Target, a two-component system response regulator from Alcaligenaceae: MFMDRDSAYYSAYSILVVEDDAALAGNVLTALTLEGFLVDAAYDGNMAIHALAERKFDLLVLDIGLPGKDGYQVLTHLRETLRSEVPVILLTARGSLEDKKTGFTVGADDYLTKPFALEELVYRIKALLRRADSTPGFWVELSHGALRMSIRNQQVWIDGREVHLPKKGMLILELLLTHPGRLISRESLERALWRDEVPNSDALRSQVHILRRTLAAHGYTGIETVSGSGWRLSDTK

Starting binder, an 83-residue minibinder: SYDYFKKVDFVLPRSQERVFEKVREHLKNKYRDYKNDPSPLNEMKLNLAQLKMVIFFRRLGLSEEDAKKLAKLVLEEIKKELS

Predicted starting complex, target first:
Amino acid sequence: MFMDRDSAYYSAYSILVVEDDAALAGNVLTALTLEGFLVDAAYDGNMAIHALAERKFDLLVLDIGLPGKDGYQVLTHLRETLRSEVPVILLTARGSLEDKKTGFTVGADDYLTKPFALEELVYRIKALLRRADSTPGFWVELSHGALRMSIRNQQVWIDGREVHLPKKGMLILELLLTHPGRLISRESLERALWRDEVPNSDALRSQVHILRRTLAAHGYTGIETVSGSGWRLSDTK
Amino acid sequence: SYDYFKKVDFVLPRSQERVFEKVREHLKNKYRDYKNDPSPLNEMKLNLAQLKMVIFFRRLGLSEEDAKKLAKLVLEEIKKELS
């Protein structure tokens, strides 16, 4: 794996950072981008409210001490006006948590006292996203002739009968099913299976052979080798 | 599918299409914001969106050179779309 597994899981999550200190905001945005998040920023409470009205975010990092509308006002707007349950991490000044109502009373999900380690913020974001995971019921199905594949459920059917495939066979089949009839090169398949660390010169041929035999045992013979060029799904048969 | 993937012999896996579309839309939004108001903040957001696209391709196995090339081609397509 070229990137760690946690980065892969967070690639589609959108984080809004509300912080009036441009240097801190920049450092936070950079760290979250390197972790694989989609990031946006607002430098004051009114910008934050505008952004929250215009776009959907998966988590909010919110400084309490904002000019104009403060972080509590932003949080109140989010919870009461927008009726949103988006996870919120509050950034608080040193000692301010001891002197104020707990952020949980006003609807926050976690907090960090400034100054904080960027690594700790990342850890807390990941923890909240795991708890709030409401993965949409996204159904992705690929098909070609009698062959059907559910990517989400990692299932394959031939003529409605389920077929079990090892993980690497599933990856090969996904690529072939993405563009039926299109030639997929050796290099593209090797990249998908092993990136830069191909085990040996026969590894791909072995995996295609296993896949082809498994599908043939269930009546599907559509994988075509194009010598010197790659593989494709042939016409439906 | 996007023609520029063919230029580097890349096939975007079906499982990554939704993720790519979100990353692309994010980049498009940051470019639009920058085009409409080229502030330092909007420039930084655009640069970070571009970096995110490079990271997306690197994670799918492309070399740094190819990932940067593709990310640039995606941005050029977005620029034409919004011109």

The site combines a target helix (G26, L29, T30, T33, L34), the loop and strand after it (G36 to A41), nearby Y43 and R55, and a stretch near the N-terminus (A8 to A12). The starting binder meets it with helices 2 and 3, while binder residues 9 to 15 reach a second patch that includes target L142, E174, T178 and S185. All structures and binding effects described here are computed, and none has been measured in a laboratory. Each design is made from the running best and compared with it, and swaps always name binder residues.

The first design, K6L in helix 1, ranks about the same as the start. Both lysine and leucine only graze target R182, so there is little interaction to gain or lose. The starting binder remains the running best.

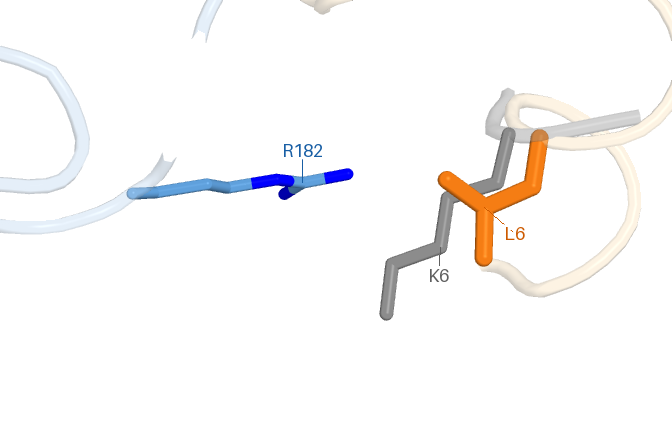
K6L beside target R182, with the old side chain gray, the new one orange and target residues blue, as in all close-ups. These views use one predicted model apiece and draw its polar contacts as dashes; the text goes by what most predictions agree on, which may be fewer bonds.

With M44K in helix 3, predicted affinity is higher, and this design becomes the running best. Lysine lies against target G26 just as methionine did, its aliphatic stem able to cover the surface while its charged tip can stay solvated. Elsewhere, binder V23 gains contact with target L38 and binder D33 forms a salt bridge with target R55. Both also appeared with K6L, however, so the contacts do not clearly explain the gain.

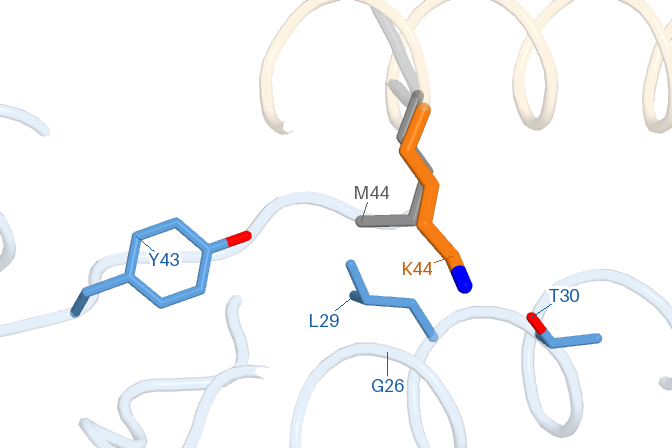
M44K with target G26, L29, T30 and Y43.

A design pairing L48I with L51T ranks far worse and is discarded. In the running best, binder L48 rests on target L29 and T33, and binder L51 on target T33. The variant cannot be placed reliably, so its contacts are unknown. Both new residues are β-branched and less suited to a helix than leucine, which may disturb this face, but their effects cannot be separated.

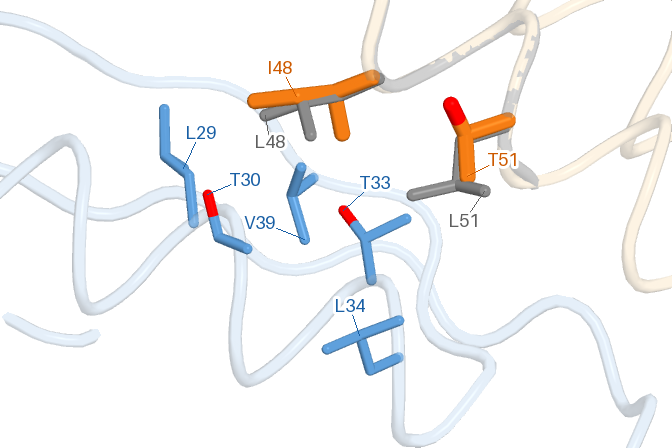
L48I and L51T laid onto the earlier design's pose, with target L29, T30, T33, L34 and V39.

K52R outperforms the running best in silico by a wide margin and replaces it. Like lysine, arginine hydrogen-bonds to the backbone of target G36 and packs against target G36 and L38. Its flat guanidinium group offers more hydrogen-bond donors and may fit this loop better, although the unchanged partners leave that an inference. Packing also appears elsewhere, including binder K22 on target L38 and binder L48 on target T30.

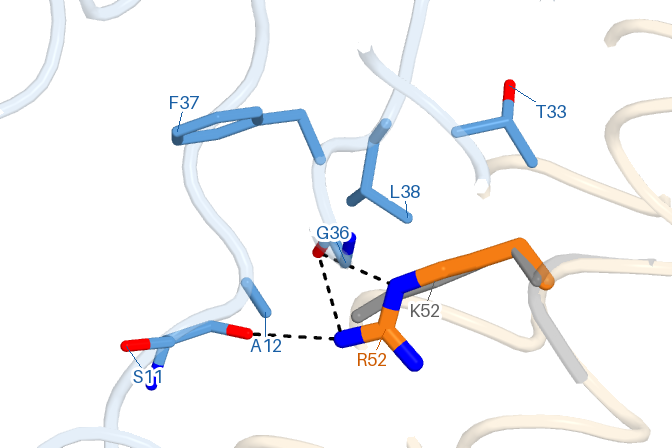
K52R with target S11, A12, T33, G36, F37 and L38, the old binder laid onto the new pose.

R14N leaves the ranking essentially unchanged and is not kept. The arginine touches target L142 and hydrogen-bonds with target T178, whereas asparagine finds no lasting partner. The binder also shifts, and its D9 loses hydrogen bonds to target S185 and S188. That all this costs so little suggests that the second patch contributes little.

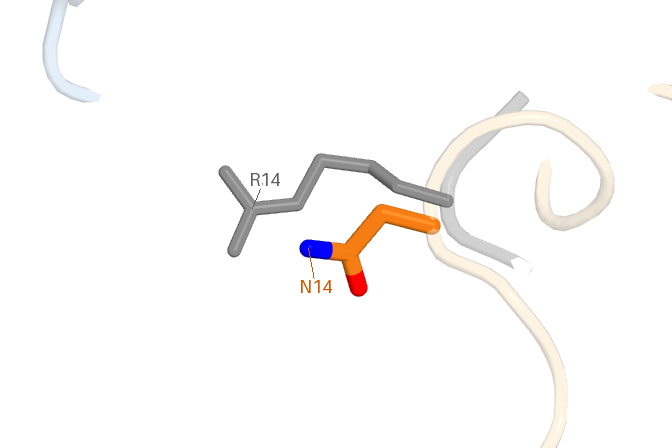
R14N, with the old binder laid onto the new pose and no target residue near enough to draw.

Predicted affinity is lower with R59F, so arginine stays. Binder R59 hydrogen-bonds to the backbone of target E35, and its own backbone bonds to target R195. Phenylalanine loses both and settles against target M3 and Y9, while binder Q16 loses its contact with that tyrosine. The bulky ring may rearrange the packing at this edge unfavorably.

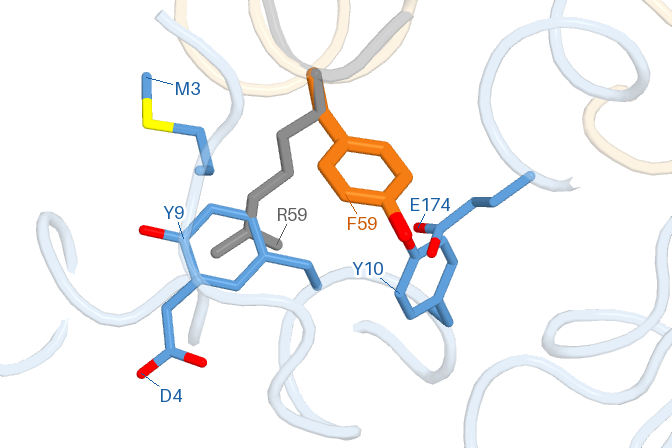
R59F with target M3, D4, Y9, Y10 and E174, the old binder laid onto the new pose.

The loop swap D9G is neutral in silico and is set aside. Aspartate makes hydrogen bonds with target S185, S188 and R191, but also sits near the like charge of target E187. Glycine holds no steady contact, the pose moves, and binder P13, R14 and S15 lose packing on the target. Again, the second patch appears dispensable.

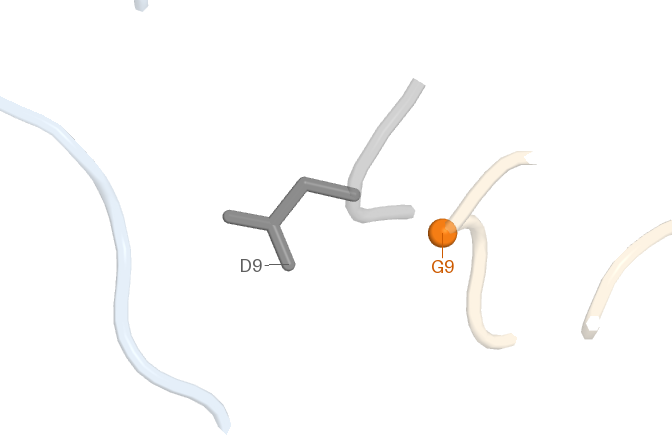
D9G, with the old binder laid onto the new pose and no target residue within drawing range.

Together, Y2H and L48R are expected to hurt binding badly, and neither is retained. Binder position 2 has no stable target contact with either residue. At position 48, leucine covers target L29, T30 and T33, while arginine keeps L29 and T33 and trades T30 for V39. A charge in this largely nonpolar spot is the likelier cause, though the design does not isolate it.

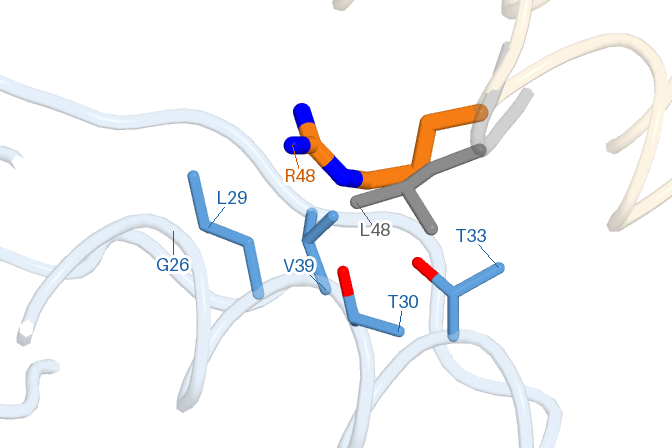
L48R with target G26, L29, T30, T33 and V39.

L48Q also ranks far below the running best. Glutamine hydrogen-bonds to target T30 and packs against it, but gives up leucine's contacts with target L29 and T33. The new bond apparently cannot repay the lost nonpolar packing and the cost of taking an amide out of water.

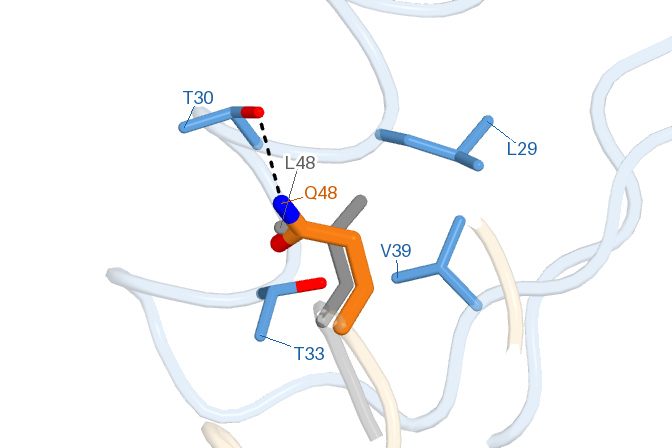
L48Q with target L29, T30, T33 and V39.

L48A underperforms in silico, though less severely than L48Q. Alanine touches only target L29, and binder K44 and K45 lose their packing on target G26 and Y43. A small nonpolar group probably underfills the space but avoids the penalty of a polar one. Leucine stays at position 48.

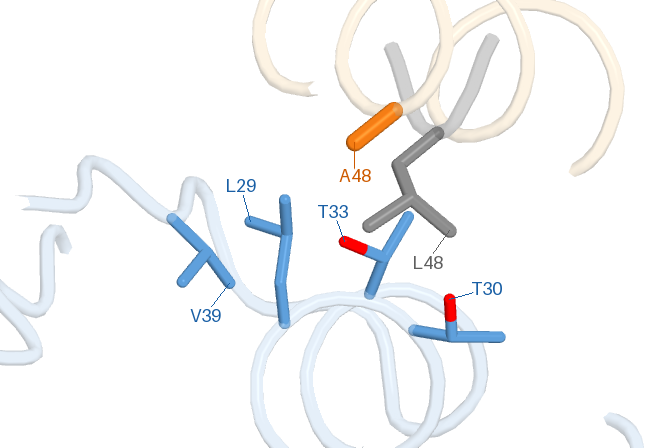
L48A with target L29, T30, T33 and V39.

With R59Q, predicted affinity holds about level, and the running best is unchanged. Glutamine packs on target Y9 and lacks the bonds to target E35 and R195. Since phenylalanine lost the same bonds, their absence alone is unlikely to explain its poorer result. This position may simply accommodate a flexible, polar side chain more readily than an aromatic ring.

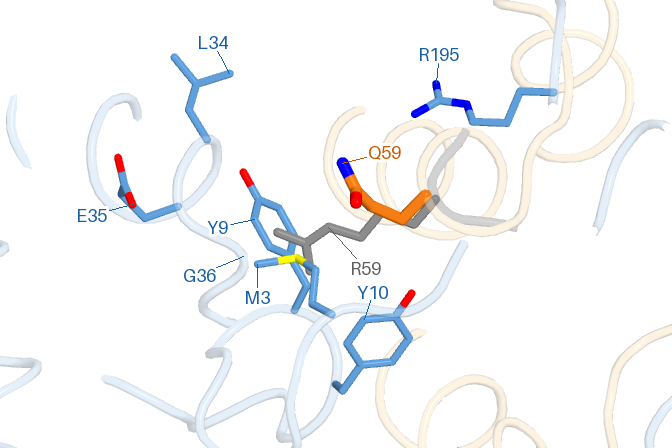
R59Q with target M3, Y9, Y10, L34, E35, G36 and R195.

Combining V23L and K45R makes predicted affinity much lower, and both swaps are dropped. Binder V23 packs on target L38, which leucine only brushes. Binder K45 forms a salt bridge with target D40, hydrogen-bonds to the backbone of target A41 and packs on A41 and Y43, while arginine makes only glancing contact there. Both swaps keep the chemistry but add bulk, suggesting a poor fit at one or both positions.

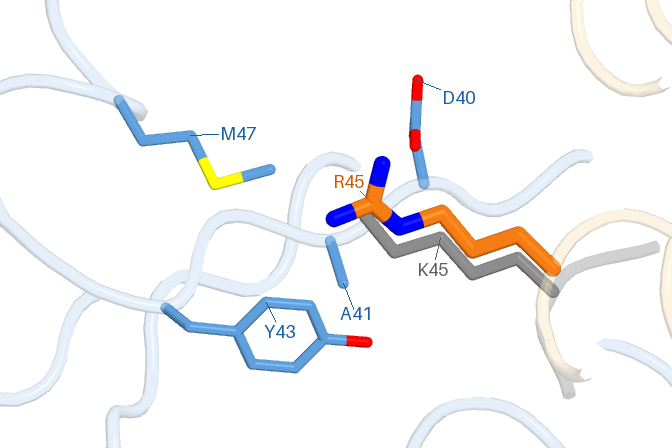
K45R with target D40, A41, Y43 and M47.

The design carrying D9N and R52E underperforms heavily in silico and is rejected. Asparagine loses the aspartate's contacts at the second patch, and the pose shifts. Glutamate still touches target L38 but no longer packs on or bonds to target G36, and a carboxylate cannot donate a hydrogen bond to a backbone carbonyl. Because D9G was tolerated, R52E is the more probable cause, although it is not tested alone.

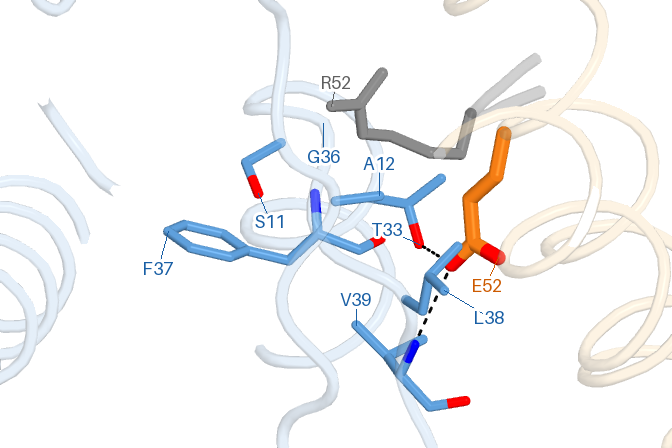
R52E with target S11, A12, T33, G36, F37, L38 and V39.

L51G ranks far worse, so leucine is retained. Binder L51 packs on target T33, and glycine leaves no steady contact in its place. Glycine also tends to destabilize helices, so the penalty may reflect both lost packing and a looser helix 3.

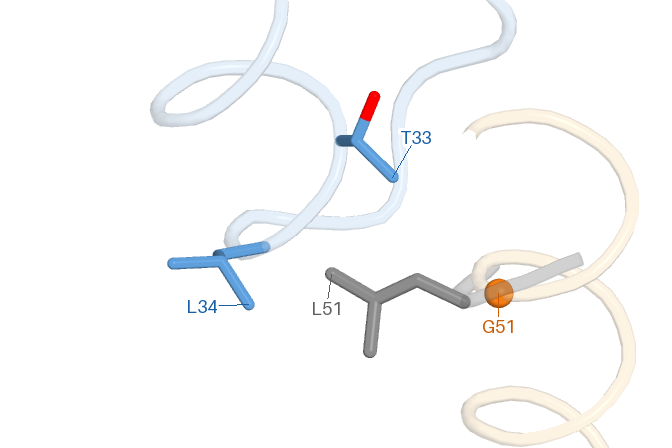
L51G with target T33 and L34.

R14L makes no appreciable difference to the ranking and is not carried forward. Leucine loses the arginine's contacts with target L142 and T178, while binder V19 gains packing on target Y10 and S11. With asparagine and leucine both tolerated, position 14 seems to matter little.

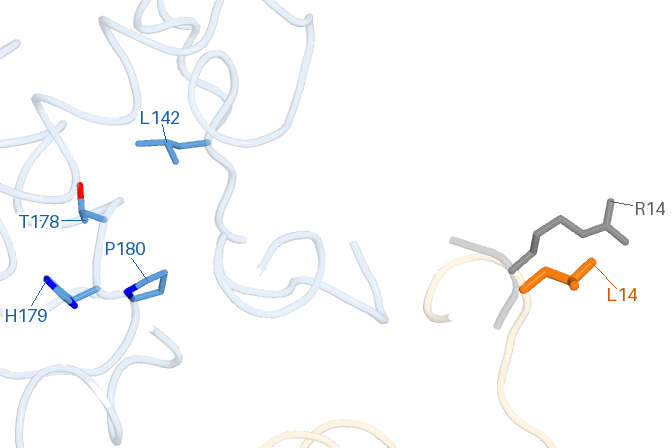
R14L with target L142, T178, H179 and P180.

K30M and L60N together are expected to help binding, and this design becomes the running best. Binder K30 forms a salt bridge with target D40 but lies near the positive target R55. Methionine keeps the packing on D40 while giving up both the bridge and the repulsion, and binder N29 now touches R55. At position 60, asparagine loses leucine's contact with target Y9. Relief of the repulsion is a plausible benefit, but neither swap can be credited alone.

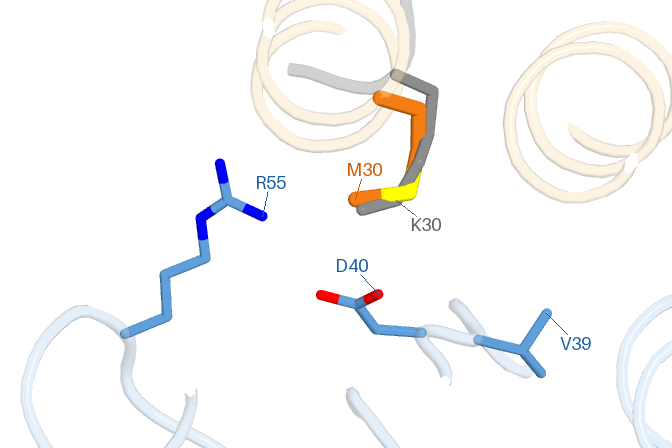
K30M with target V39, D40 and R55.

N29D ranks level with the running best and is not adopted. Aspartate keeps asparagine's packing on target R55 and adds a salt bridge and a backbone hydrogen bond to it. These bring no evident gain, perhaps because binder D33 already pairs with that arginine.

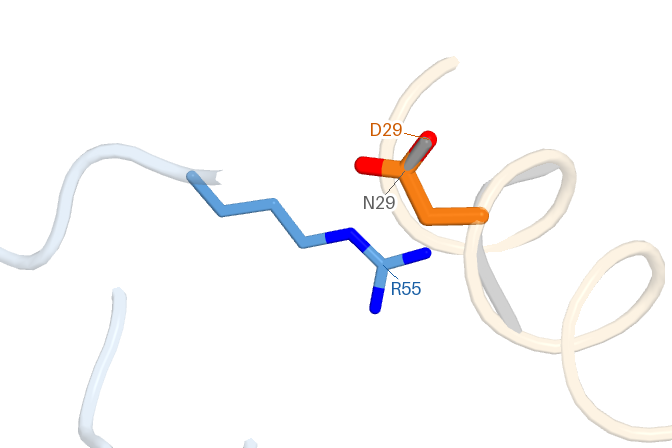
N29D with target R55, the old binder laid onto the new pose.

For D33S, predicted affinity is lower, and aspartate stays. Binder D33 forms a salt bridge with target R55 despite lying near the negative target D40. Serine makes no lasting contact, and binder N29 loses its packing on R55 too. The bridge appears to be worth more than the nearby repulsion costs.

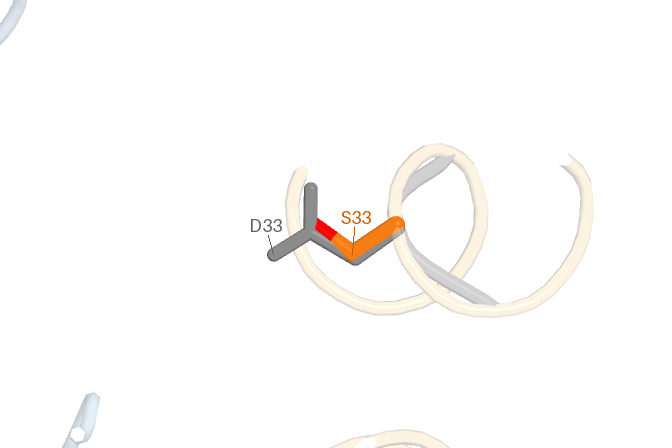
D33S, with the old binder laid onto the new pose and no target residue close enough to show.

The best design overall carries K30M, M44K, K52R and L60N. It ranks far better than the start, and its interface is predicted with confidence.

Final binder: SYDYFKKVDFVLPRSQERVFEKVREHLKNMYRDYKNDPSPLNEKKLNLAQLRMVIFFRRNGLSEEDAKKLAKLVLEEIKKELS

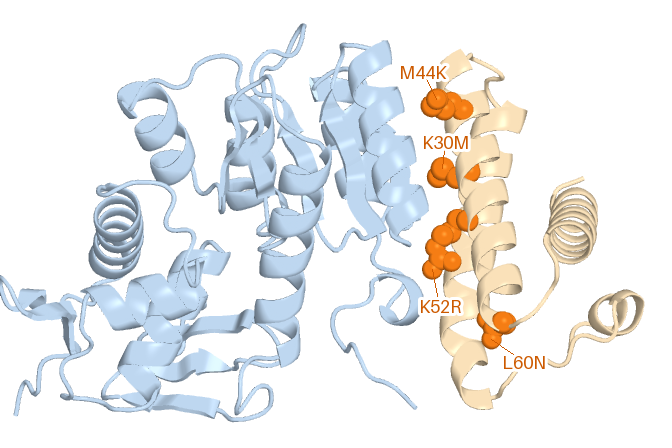
The whole final complex, with the target pale blue, the binder pale orange and side chains that differ from the start as orange spheres.

The predictions favor a binder that grips the main site with helices 2 and 3. Helix 3 needs full-sized nonpolar side chains against the target helix, with binder L48 on target L29, T30, T33 and V39, and binder L51 on target T33. Arginine is preferred at binder position 52, where it hydrogen-bonds to the backbone of target Y9 and G36 and packs on target L38. Lysine beats methionine at position 44, over target G26. Binder K45 pairs with target D40 and is best retained, though its replacement was tried only alongside V23L. On helix 2, the predictions favor an acidic residue at position 33 facing target R55, and neutral M30 beside target D40, a swap assessed only together with L60N.

They disfavor a polar or undersized residue at binder position 48, glycine at 51, phenylalanine at 59 and, less certainly, a negative charge at 52. An extra salt bridge from position 29 brings no predicted gain. Binder positions 6, 9 and 14 tolerate the single swaps tried, and the second patch is absent from the final modelled interface.